User: What chemical problem does this site on the Syntaxin-71-like protein from Pentapetalae pose?

Reply: Its helices present a long strip of nonpolar side chains interspersed with charged and polar ones, and a 64-residue, two-helix minibinder has to accommodate both. All structures and binding changes here are predictions, not measurements.

User: The target is: MSVIDILTRVDAIYKKYEKYDIEKQKDSNIVGDDAFARLYTAVEFDIEAALQKAETASQEKSRASAMAINVEIRRTKARLLDEVPKLQRLAVKKLKSFSARLESEKVMWWST

The starting binder is: MDKEFKEVLKILKEILKRARRTFLEAMDSDDPEEAEEKIEQAIEDFKEMTEAIDKLKKINEEEQ

Backbone model:
């Protein structure tokens, strides 16, 4: 086994682990992305629910039933106003953490 | 529900879809320089989302 063969194999292993580290971080963020995906789904559901309940309320002829739906709309709106800032904070935190790791990797390469 | 609130809510829905797309594209990029550009775009998209929600909060308070 020549020195060139050894260096070629080491380089291939390093590139494999470098890509694996990035994808494992993304896979680990998939577990944290379960939280992002769940909150995104909840926000999307609450948007649609508010719109649908508003349409239902406008068609409702019973005053008591319309008032009940409007209470549900207010509660859905309140939940949505709480959820969206949480989703934004979660997403931005993950993006900035990922960006910081990319910068650290660039510095490490320059040091070699 | 207030007409203005409904219209901003529909806009928020579209911003949310864009923000999610750019978030996933940033996290899936193979090129670190491209990923940084996409990260910056995604952060701006989520900031726009926050601005939309702040407008919804203001409209909701005016309904009181």
């Amino acid at each position: 086994m020549s020195v060139i063969d050894i260096l070629t194999r080491v380089d291939a292993i390093y590139k494999k682990y470098e890509k694996y580290d990035i994808e494992k971080q993304k896979d680990s963020n998939i577990v944290g992305d379960d939280a992002f995906a769940r909150l995104y789904t909840a926000v999307e559901f609450d948007i649609e629910a508010a719109l649908q309940k508003a349409e239902t309320a406008s068609q409702e002829k019973s005053r008591a039933s319309a008032m009940a739906i409007n209470v549900e709309i207010r509660r859905t709106k309140a939940r949505l106003l709480d959820e969206v800032p949480k989703l934004q904070r979660l997403a931005v935190k993950k993006l900035k953490s990922f960006s910081a790791r990319l910068e650290s990797e660039k510095v490490m390469w320059w040091s070699t | 529900m207030d007409k203005e609130f409904k219209e901003v809510l529909k806009i928020l829905k579209e911003i949310l879809k864009r923000a999610r797309r750019t978030f996933l594209e940033a996290m899936d990029s193979d090129d670190p320089e491209e990923a940084e550009e996409k990260i910056e775009q995604a952060i701006e998209d989520f900031k726009e989302m926050t601005e939309a929600i702040d407008k919804l909060k203001k409209i909701n308070e005016e309904e009181q």

The first step is K17Y/A26L/E36Y. Binder K17 grazes target Y40 and E44, A26 grazes L95 and F98, and E36 pairs with K106. Would this strengthen the predicted grip?

Reply: No, it weakens it greatly. Binder Y17 skims target Y40, L26 meets F98, and Y36 lies against V3 and L102. The pose moves, and the contacts single out no cause.

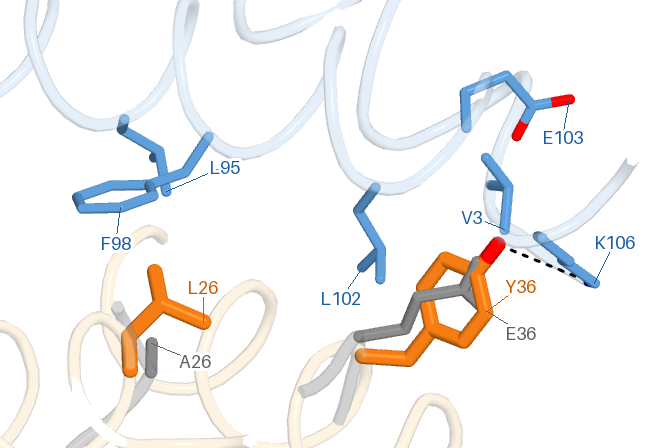
E36Y and A26L near target F98, L102 and K106, with old side chains gray, new ones orange and target residues blue. Dashes in these pictures mark polar contacts in a single prediction; the text goes by what most predictions agree on, which may be fewer bonds.

User: Binder F5 rests on target K77, A35 brushes F98 and L102, and N60 hydrogen-bonds to K77. Does F5M/A35L/N60F cost any predicted binding?

Reply: No, binding holds. Binder M5 and F60 touch target K77, and L35 reaches R101 and L102. Lost contacts with target L95 may offset these. The start remains the working design.

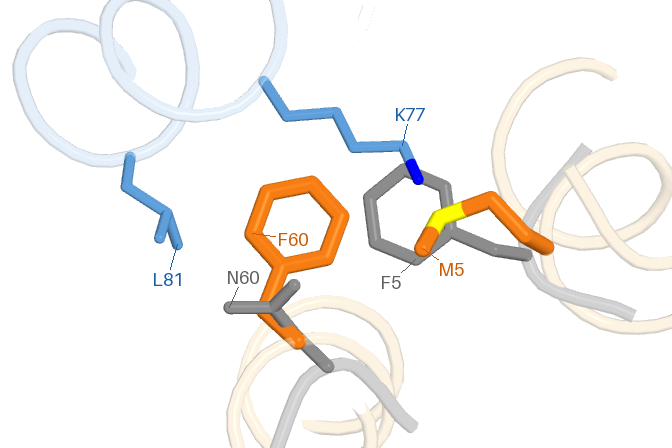
N60F and F5M beside target K77 and L81.

User: Binder L16 sits against target Y40 and V43, M27 against N29 and F98, and D28 grazes K26. How does L16R/M27E/D28E compare with the working design?

Reply: It is predicted to bind far worse, with no reliable placement on the target. Arginine in a nonpolar contact is a plausible cause, though not an isolated one.

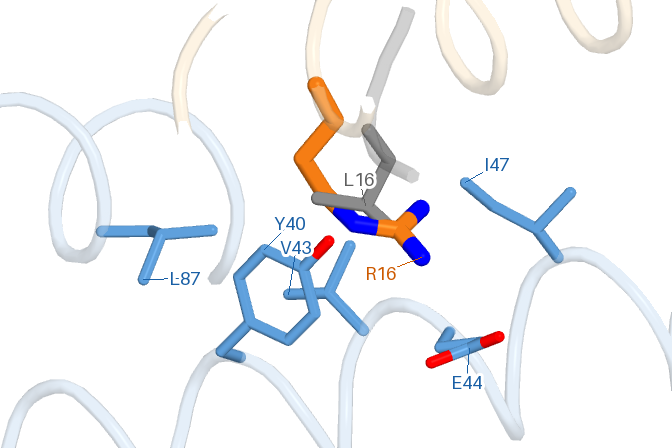
L16R with target Y40, V43 and I47.

User: Binder F46 contacts target F36, Q88 and A91. What happens to predicted affinity when F46L joins F5L/D28E, at the positions touching target K77 and K26?

Reply: It falls. Binder L5 only skims target I73 and K77, E28 has no lasting contact, and L46 makes a backbone hydrogen bond to Q88. Leucines may cover less surface than the rings did.

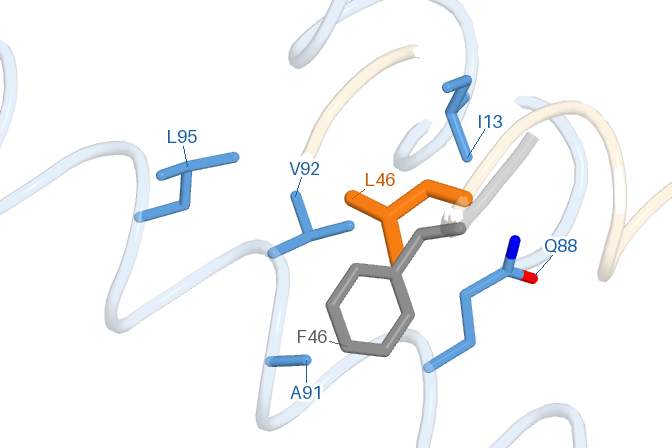
F46L near target Q88, A91 and L95.

User: Binder F23 touches target F36, A91, K94 and L95, while M49 touches V84, L87 and Q88. Would F23W/F46L/M49L, again replacing that ring near Q88, tighten the predicted grip?

Reply: No, it loosens. Binder W23 keeps only target K94 and L95, L46 touches A91 and L95, and L49 keeps only Q88. The nonpolar fit probably suffers.

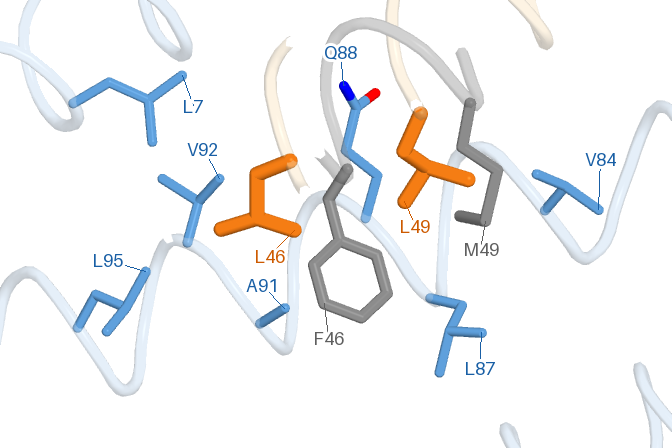
F46L and M49L near target L87, Q88 and A91.

User: Binder M1 leans on target A54, F46 on A91, and N60 on K77 and L81. Does M1I/F46L/N60G cost predicted binding?

Reply: Yes. Binder I1 loses steady contact and G60 hardly reaches target K77, although L46 finds I13, Q88 and L95. Three weaker designs share F46L, which suggests the ring matters, but it never changes alone.

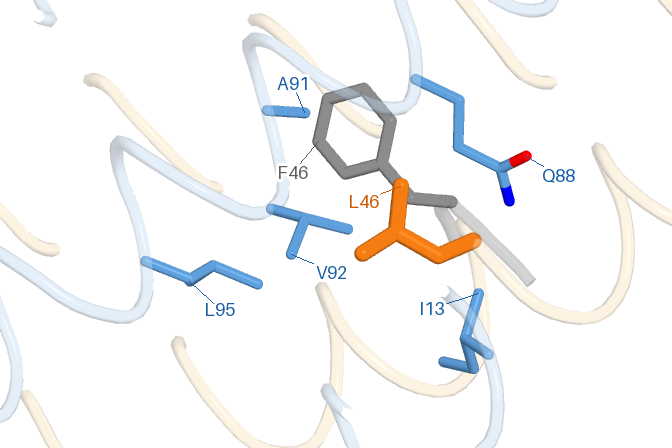
F46L near target I13, Q88 and L95.

User: Binder L9 lies against target I47 and L51, K17 grazes E44, and E36 pairs with K106. How does L9D/K17E/E36H compare?

Reply: Predicted binding is much worse, and no dependable pose emerges. Aspartate against nonpolar residues and glutamate beside target E44 are both likely liabilities.

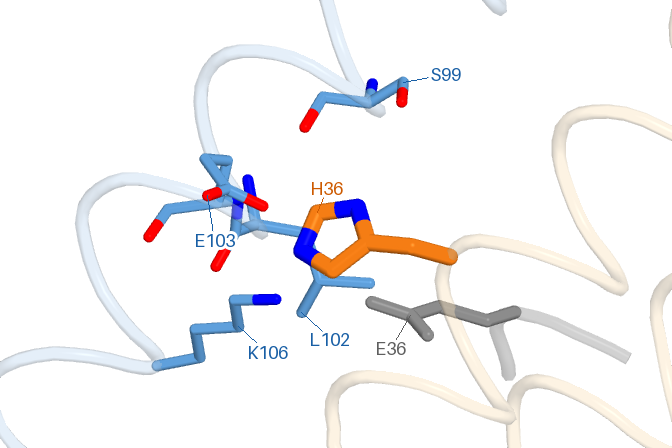
E36H with target L102, E103 and K106.

User: Binder K13 touches target I47 and pairs with E48, K17 grazes Y40 and E44, and R20 rests on Y40. What happens to predicted affinity with K13R/K17R/R20A?

Reply: It rises, making this the working design. Binder R13 and A20 retain those contacts, while R17 forms salt bridges to target E44 and E48. Arginine's broad charged tip may suit that acidic pair, though all three mutations share the result.

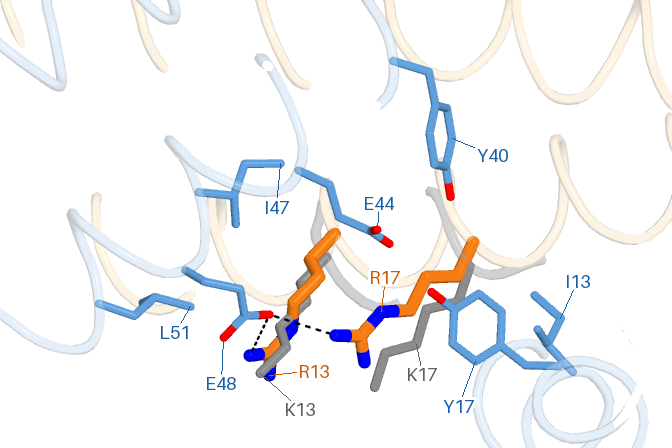
K13R and K17R near target E44, I47 and E48.

User: Binder K6 now brushes target L51 and E55, T50 brushes Q88, and binder E48 has no regular partner. Would K6Y/E48F/T50V strengthen the modelled grip?

Reply: No, it weakens sharply. Binder Y6 meets target L51, A54 and K77, V50 meets Q88, and F48 finds no partner. Binder M1 loses its contacts, but that hardly explains so large a drop.

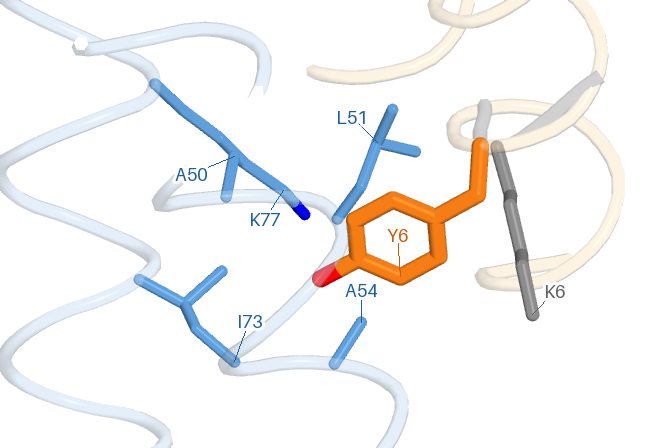
K6Y near target L51, A54 and K77.

User: Binder L16 touches target Y40 and L87, A35 grazes L102, and E51 has no steady contact. Does L16V/A35F/E51F cost predicted binding?

Reply: Yes, binding drops. Binder V16 trades target L87 for V43, F35 meets F98, and F51 stays unengaged. Valine's shorter reach and poorer helix preference may contribute.

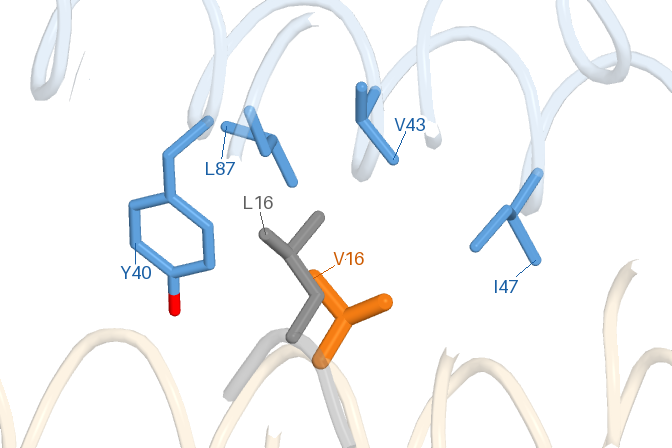
L16V among target Y40, V43 and L87.

User: Binder P32 touches target K106, and E36 touches L102 near E103. How does P32Q/E36R compare?

Reply: It is predicted to bind comparably and is not kept. Binder Q32 hydrogen-bonds to the backbone of target L102, and R36 pairs with E103 but sits near K106. Either charge apparently meets both attraction and repulsion here.

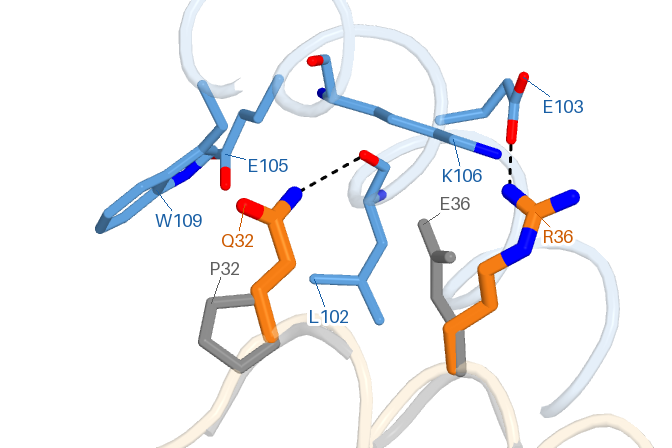
E36R and P32Q near target L102, E103 and K106.

User: Binder E14 has no steady partner, and R17 bridges target E44 and E48. What does E14W/R17V do to predicted affinity?

Reply: It falls. Binder W14 makes no lasting contact and V17 merely brushes target Y40, so the lost salt bridges are the likeliest reason.

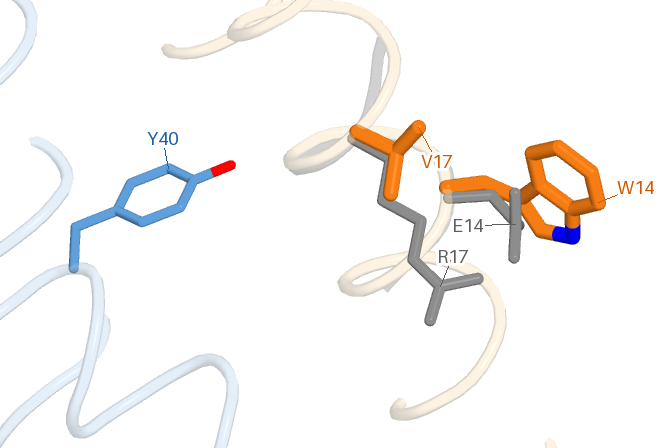
R17V and E14W with target Y40.

User: Binder R13 contacts target I47 and E48, R18 has no steady contact, and K57 rests on L81. Would R13M/R18P/K57Q strengthen the predicted grip?

Reply: No, it becomes far weaker. Binder M13 touches target E44, I47 and E48 without a salt bridge, P18 touches target Y17, and Q57 keeps L81. Proline may also distort the first helix.

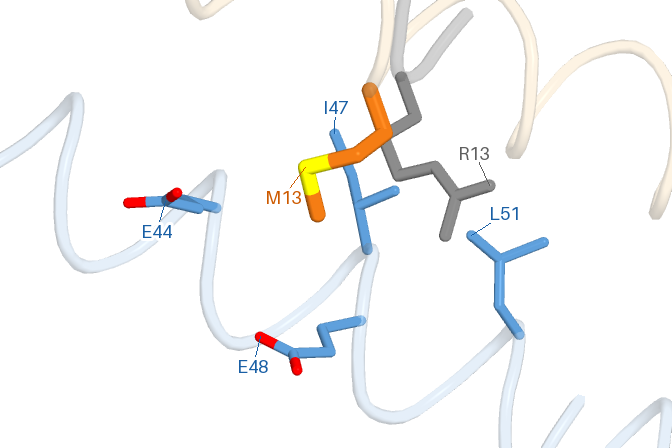
R13M near target E44, I47 and E48.

User: Binder L12 touches target V84, while R18 and L24 lack steady partners. Does L12V/R18H/L24F cost predicted binding?

Reply: No, binding holds, and the working design stays. Binder V12 and H18 only skim target I47 and I13 respectively, while F24 reaches Q25, F36 and A37. Gains and losses may cancel.

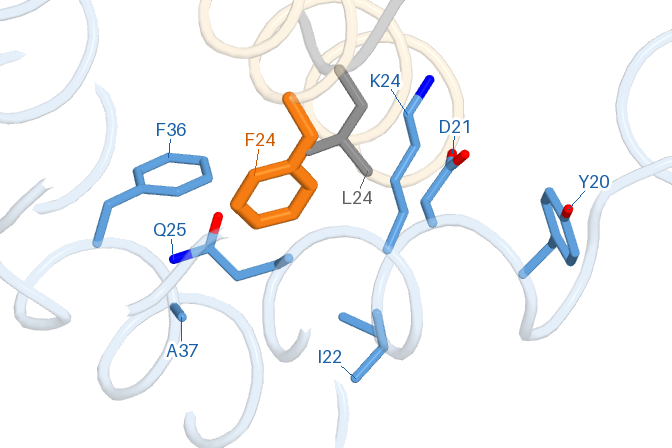
L24F near target Q25, F36 and A37.

User: Binder A26 grazes target F98, M27 rests on it, and T50 grazes Q88. How does A26I/M27E/T50S compare?

Reply: It is predicted to bind better and becomes the working design. Binder I26 settles against target F98, E27 keeps F98 and pairs with K94 despite nearby D34, and S50 hydrogen-bonds to Q88. Any of these could help. M27E's presence here also points toward its companions in the earlier loss.

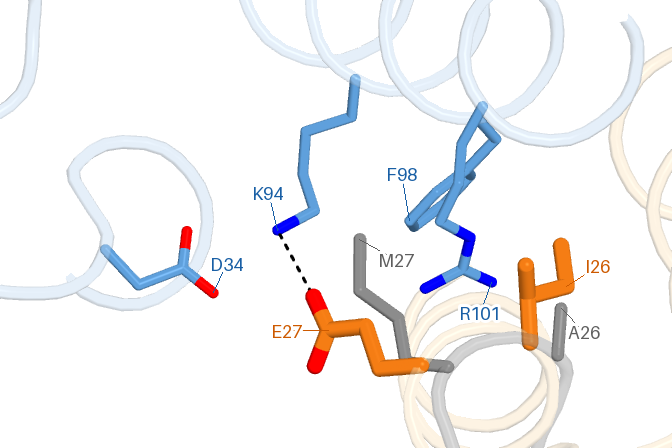
M27E and A26I near target D34, K94 and F98.

User: Binder A19 has no steady contact, and N60 touches target L81. What happens to predicted affinity with A19L/N60H?

Reply: It rises, and both mutations are kept. Binder L19 lightly touches target F36 and A91, H60 retains L81, and M49 gains L87. Fuller nonpolar packing may help, but these modest changes explain little.

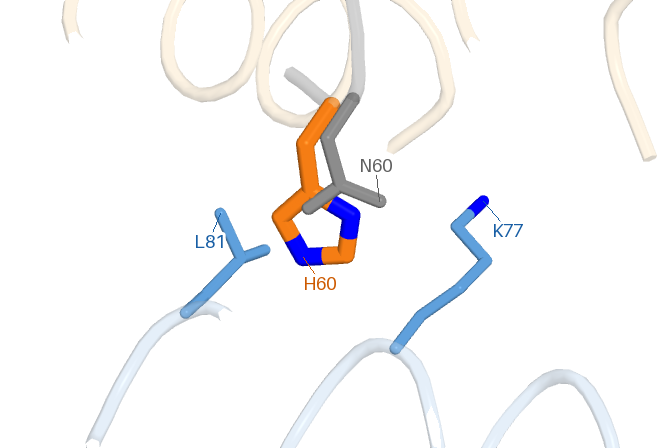
N60H beside target K77 and L81.

User: Which design is best overall?

Reply: This last one, which is predicted to bind far better than the start and has a confidently modelled interface. It carries K13R/K17R/A19L/R20A/A26I/M27E/T50S/N60H: MDKEFKEVLKILREILRRLARTFLEIEDSDDPEEAEEKIEQAIEDFKEMSEAIDKLKKIHEEEQ

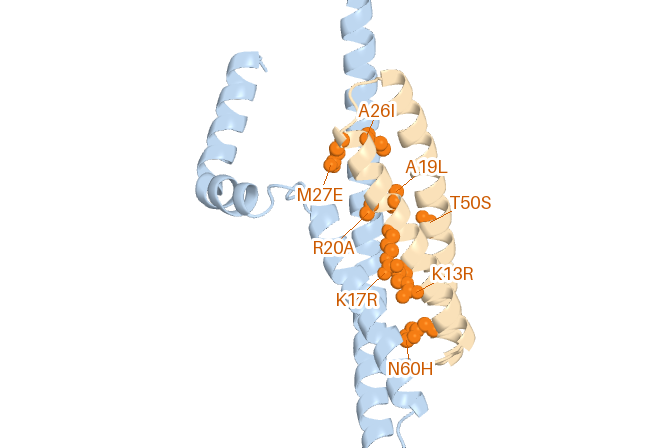
The final complex, with the target pale blue, the binder pale orange and changed side chains as orange spheres.

User: What does this target want from a binder?

Reply: The predictions favor a nonpolar spine: binder L9 against target I47 and L51, L16 against Y40 and L87, F23 and F46 around A91 and L95, and I26 against F98. Alongside it, they favor binder arginines at 13 and 17 for target E44 and E48, glutamate at 27 for K94, and serine at 50 for Q88. Binder position 36 appears to accept either charge.

Since mutations come in groups, individual preferences remain inferences. The predictions argue against charges at binder 9 or 16, smaller side chains at 16 or 46, losing the positive charges at 13 and 17, mid-helix proline, and aromatic rings with no target surface to meet.